An antibody Fv against a bacterial DUF4440 protein

A surface made largely of charged and polar side chains is awkward to cover, because every group that a binder takes away from water needs some compensation. This site on a bacterial DUF4440 domain-containing protein posed that problem. Its helices and an adjoining loop displayed aspartates, glutamates, arginines and a glutamine, interspersed with alanine, proline and leucine.

Target sequence: MSGAGLPADAALAAGLEVLERALHAPAVRADPERLDALLDEDFSEIGSSGQCYGRDAALQEIPLERAQVLIESEQYAVWLLADGLAQVRYRSRHYLDGQPQGWVLRSSLWRRHGDGWRMLFHQGTPEAR

Starting Fv: VH: EVQLVESGGGLIQPGGSLRLSCAASGFIFRVYPMSWVRQAPGKGLEWVSVILISGETYYADSVKGRFTISRDNSKNTLYLQMSSLRAEDTAVYYCARIYDNAFQYWGQGTMVTVSS VL: DIQMTQSPFTLSASVGDRVTITCRASQSVGYFLNWYQQKPGKAPKLLIYANDELQSGVPSRFSGSESGTDFTLTISSLQPEDFATYYCQQGYTYPWTFGQGTKVEIK

Every structure and every verdict on binding here came from computation, and none from experiment. Binder residues carry H: or L: for the heavy or light chain, target residues have no prefix, and numbering runs sequentially along each chain instead of following an antibody scheme. Each variant was compared with its parent, the best design at that point.

In the starting model, CDR-H1 lay across P32, E33 and D36, with a salt bridge from H:R30 to D36. CDR-H2 rested against D56, L59 and Q60. From CDR-H3, H:Y99 reached A30 and P32, while L:Y31 in CDR-L1 leaned on R66.

The first change, H:F27N in CDR-H1, made predicted binding far weaker. The phenylalanine had only grazed E33, yet with asparagine the Fv could not be placed on the target with confidence. So slight a contact did not explain the loss. An aromatic residue here commonly supports the fold of CDR-H1, which a small polar one may have failed to do. The change was dropped.

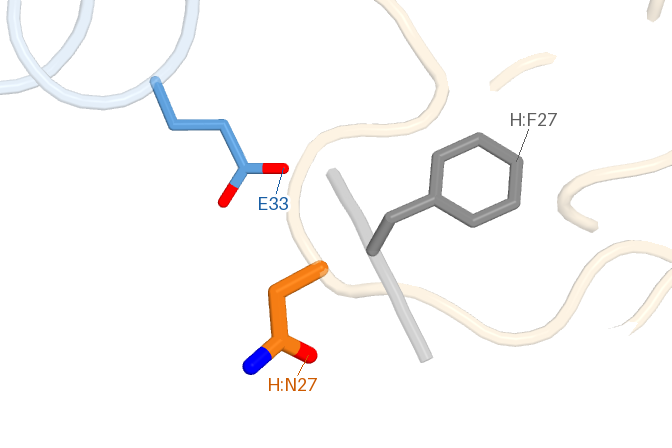
H:F27N is laid onto the parent's pose near E33, with the old side chain in gray, the new one in orange and the target in blue. Here and below, any dashes link polar atoms that lie close in one sampled model; a bond that most other predictions lack is treated as absent in the text.

In CDR-H2, H:I53F gave a much poorer predicted binder. The isoleucine had nestled against D56, L59 and Q60, with a backbone hydrogen bond to Q60, whereas the variant had no reliable binding mode. Both side chains are hydrophobic, so the size or shape of the ring was the likelier trouble. Isoleucine stayed.

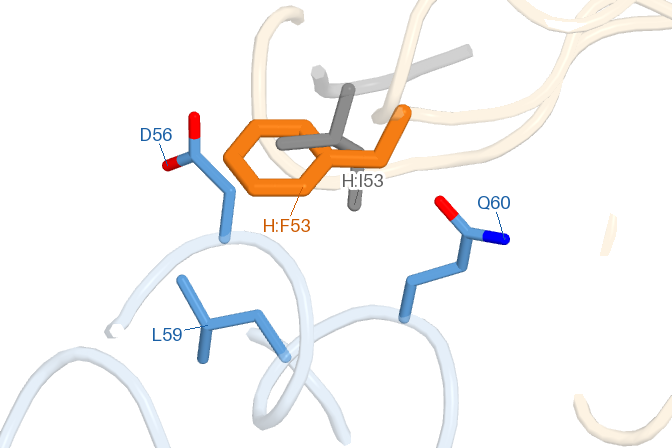
H:I53F is shown with target residues D56, L59 and Q60.

With H:I98V in CDR-H3, predicted affinity decreased sharply. The isoleucine had made no consistent contact with the target, but removing a single methylene left the modelled complex uncertain. Any explanation had to be indirect, perhaps looser packing beneath the loop. The starting design remained the parent.

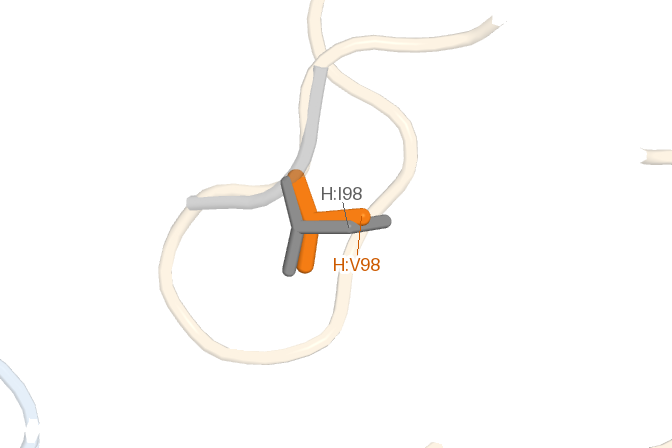
H:I98V is laid onto the parent's pose, with no target residue close enough to draw.

The CDR-L1 change L:Y31I was expected to reduce affinity greatly, and was not kept. Tyrosine had lain against R66, while isoleucine yielded no convincing complex. A branched hydrocarbon may have been a poor neighbour for the arginine, since it offers neither an aromatic face nor a polar group.

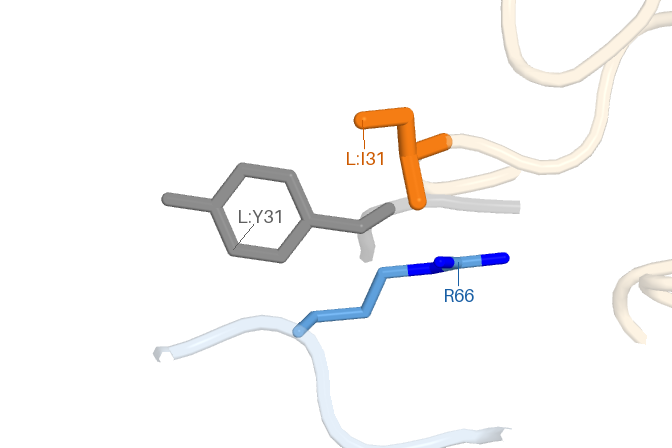
L:Y31I is shown beside the target's R66.

H:S54G, in CDR-H2, was predicted to be helpful. Serine had just brushed D56 and Q60, and glycine retained only the faint contact with D56, so no new interaction accounted for the gain. The loop may have benefited from shedding a hydroxyl that had no good partner. This variant became the parent.

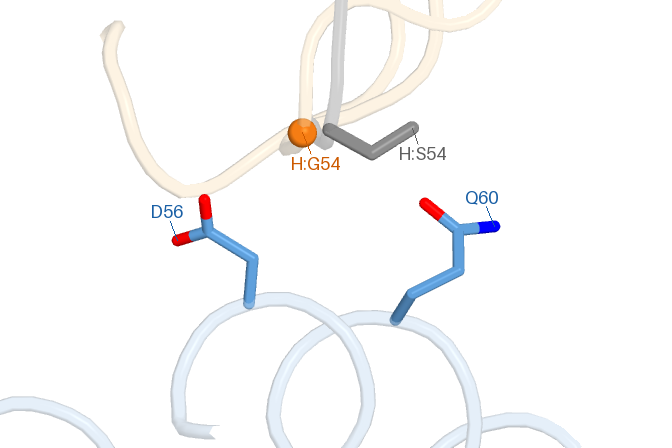
H:S54G is shown with D56 and Q60 of the target.

At the same position, H:G54V made predicted binding stronger. Where glycine had scarcely reached D56, valine packed against D56, A57 and Q60 and gained a backbone hydrogen bond to Q60. It probably helped by covering A57 and the aliphatic parts of the polar residues nearby. That valine improved on glycine also argued against small size or flexibility being what this position needed. H:V54 was carried forward.

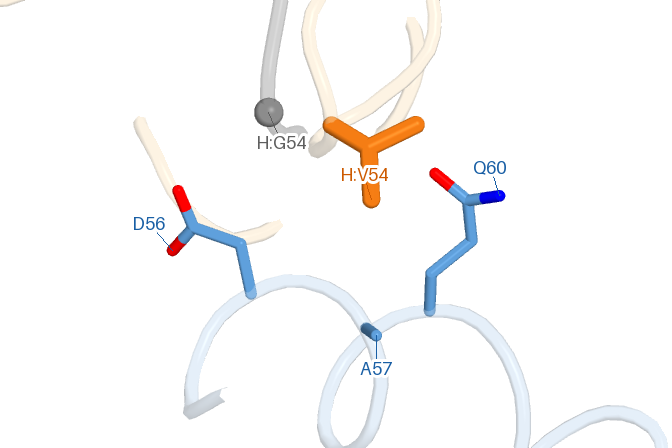
H:G54V is shown with target residues D56, A57 and Q60.

L:Y31D left predicted affinity about the same. Aspartate kept the contact with R66 and added a salt bridge to it, while H:Y99 lost its packing against A30. An exposed ion pair often repays little more than the cost of stripping water from its charges, which may explain the even result. The parent kept its tyrosine.

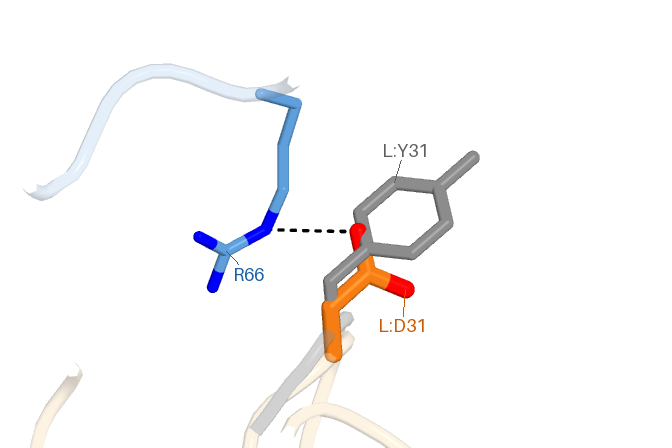
L:Y31D is shown next to R66 on the target.

Back in CDR-H2, H:I53V was predicted to be harmless but no improvement, and was not adopted. Valine preserved the contact with D56 and the backbone hydrogen bond to Q60 but no longer packed against L59 or Q60. Elsewhere, H:Y99 lost contact with P32. A compact, beta-branched side chain apparently sufficed, even without the reach of isoleucine.

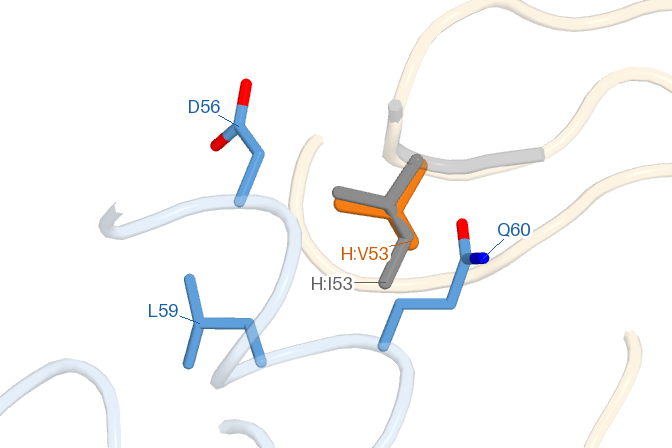
H:I53V is shown alongside the target's D56, L59 and Q60.

The CDR-H1 variant H:I28L was neither a better nor a poorer predicted binder. Like isoleucine, leucine lay against E33 and had a backbone hydrogen bond to it. It also reached D36, although a contact between L:F32 and R66 disappeared. Either aliphatic shape seemed to serve, and the parent was unchanged.

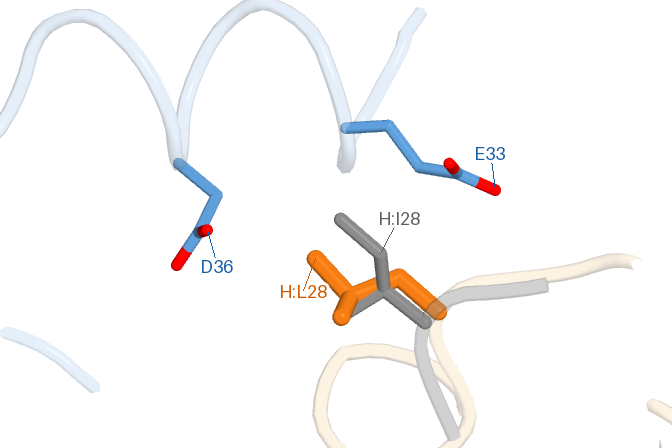
H:I28L is shown with target residues E33 and D36.

After H:I53R, predicted binding was far weaker. The contacts of isoleucine with D56, L59 and Q60 gave way to a complex too uncertain to interpret. Although D56 might have seemed an inviting partner for arginine, the long charged side chain probably could not be accommodated so close to the helix. The change was discarded.

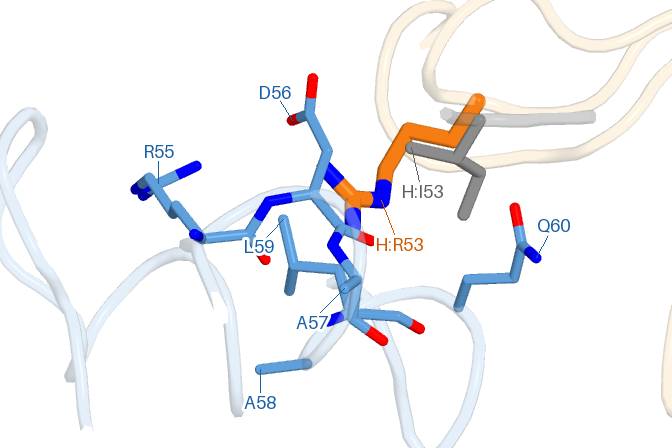
H:I53R is laid onto the parent's pose beside target residues R55 through Q60.

H:Y99Q, in CDR-H3, was expected to leave affinity essentially unchanged. Glutamine maintained the hydrogen bond to the backbone of A30 but gave up the ring's packing against A30 and P32. R66 also lost its salt bridge with H:D100 and its contact with L:F32. None of those lost interactions therefore appeared indispensable, but with nothing gained, tyrosine stayed.

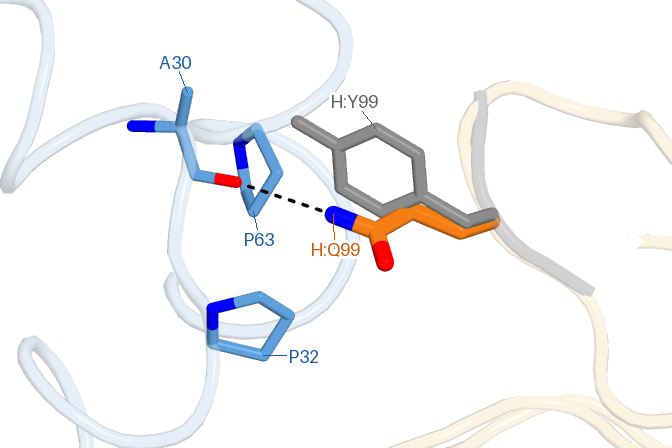
H:Y99Q is shown with A30, P32 and P63 of the target.

The CDR-H2 change H:I53Y was predicted to be very harmful, and was set aside. No dependable arrangement replaced the fit of isoleucine against D56, L59 and Q60. Phenylalanine, arginine and tyrosine had now fared alike despite their different chemistry, while valine had been tolerated, which pointed to limited room at this position.

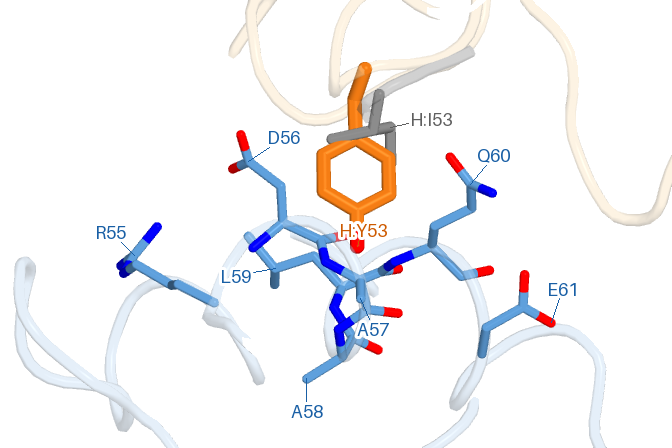
H:I53Y is laid onto the parent's pose beside target residues R55 through E61.

With L:Y31N, predicted binding held roughly steady, and the parent was retained. Asparagine only skimmed R66, against which tyrosine had packed, so close contact seemed unnecessary. Tyrosine, aspartate and asparagine all have a polar group that isoleucine lacks, suggesting that polarity mattered more than the ring. Isoleucine had been tried in an earlier parent, however, so the comparison was imperfect.

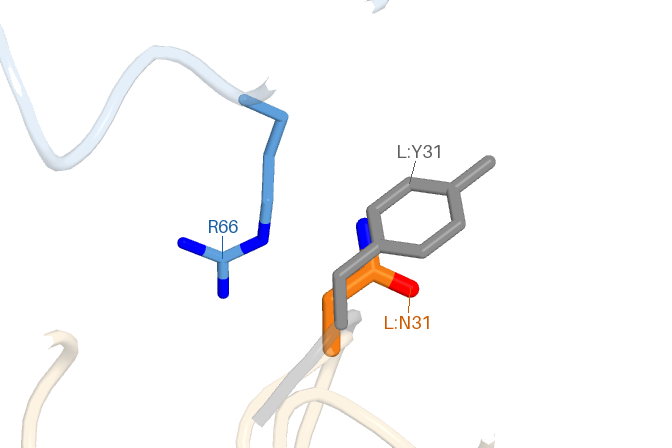
L:Y31N is shown near the target's R66.

H:Y99H was predicted to be neutral. Histidine stayed against P32 but lost both the packing and the hydrogen bond at A30, and L:F32 again parted from R66. Glutamine had kept the hydrogen bond and histidine some of the packing, so neither interaction looked essential by itself. Tyrosine remained in the parent.

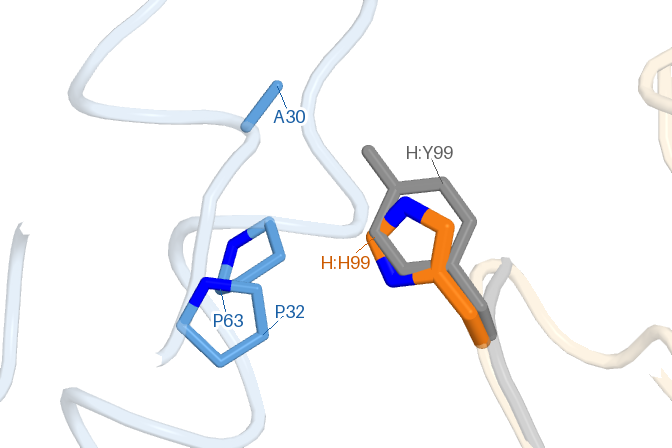
H:Y99H is shown with target residues A30, P32 and P63.

The charge reversal H:D100R in CDR-H3 was expected to enhance affinity. Aspartate had formed a salt bridge with R66. Arginine instead lay against L64 and hydrogen-bonded to the backbone of E65, while the contact of L:F32 with R66 was lost. Its long aliphatic stem and terminal hydrogen-bond donors plausibly suited this end of the helix better than the ion pair had, and the site's excess of acidic residues may also have favored a positive charge. This variant became the parent.

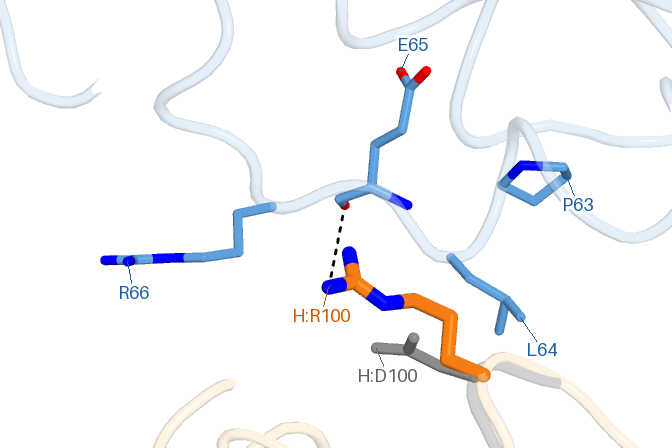
H:D100R is shown with the target's P63, L64, E65 and R66.

With H:Y32E in CDR-H1, predicted affinity decreased steeply. Tyrosine had covered P32 and E33 and hydrogen-bonded to E33, whereas the variant found no trustworthy placement. Glutamate removed the ring and its hydroxyl and would have brought a negative charge close to E33, any of which could have contributed. The change was dropped.

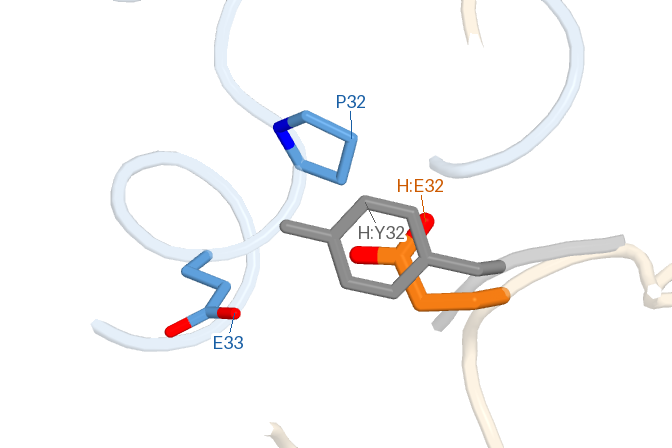
H:Y32E is laid onto the parent's pose near target residues P32 and E33.

The best design thus differed from the start by H:S54V, reached through glycine, and H:D100R. It was a far better predicted binder than the starting Fv, and its interface was modelled with confidence.

Final Fv: VH: EVQLVESGGGLIQPGGSLRLSCAASGFIFRVYPMSWVRQAPGKGLEWVSVILIVGETYYADSVKGRFTISRDNSKNTLYLQMSSLRAEDTAVYYCARIYRNAFQYWGQGTMVTVSS VL: DIQMTQSPFTLSASVGDRVTITCRASQSVGYFLNWYQQKPGKAPKLLIYANDELQSGVPSRFSGSESGTDFTLTISSLQPEDFATYYCQQGYTYPWTFGQGTKVEIK

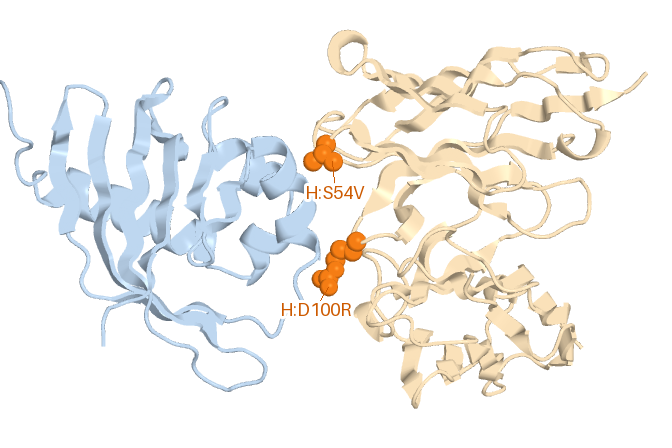
The whole final complex shows the target in pale blue and the binder in pale orange, with side chains that differ from the start as orange spheres.

Overall, the predictions favored an interface carried mainly by the heavy chain. Against the helix bearing D56 and Q60, they preferred compact aliphatic residues beside H:L52, namely isoleucine or valine at H:53 and valine at H:54, each with a backbone hydrogen bond to Q60. Near L64 and E65, they preferred arginine to aspartate at H:100. Over P32 and E33 they favored tyrosine at H:32 and accepted isoleucine or leucine at H:28. H:R30 and H:V31 extended that patch to D36, although, like H:L52, they were never varied.

There was more latitude at H:99, where tyrosine, glutamine and histidine were comparable, and at L:31, where tyrosine hydrogen-bonded to R66 in the final model but aspartate and asparagine had also been tolerated. The predictions argued against bulky residues at H:53, an acid at H:32 and a purely aliphatic side chain at L:31. They also favored keeping H:F27 and H:I98, which had little direct contact with the target but may have held the binding loops in shape.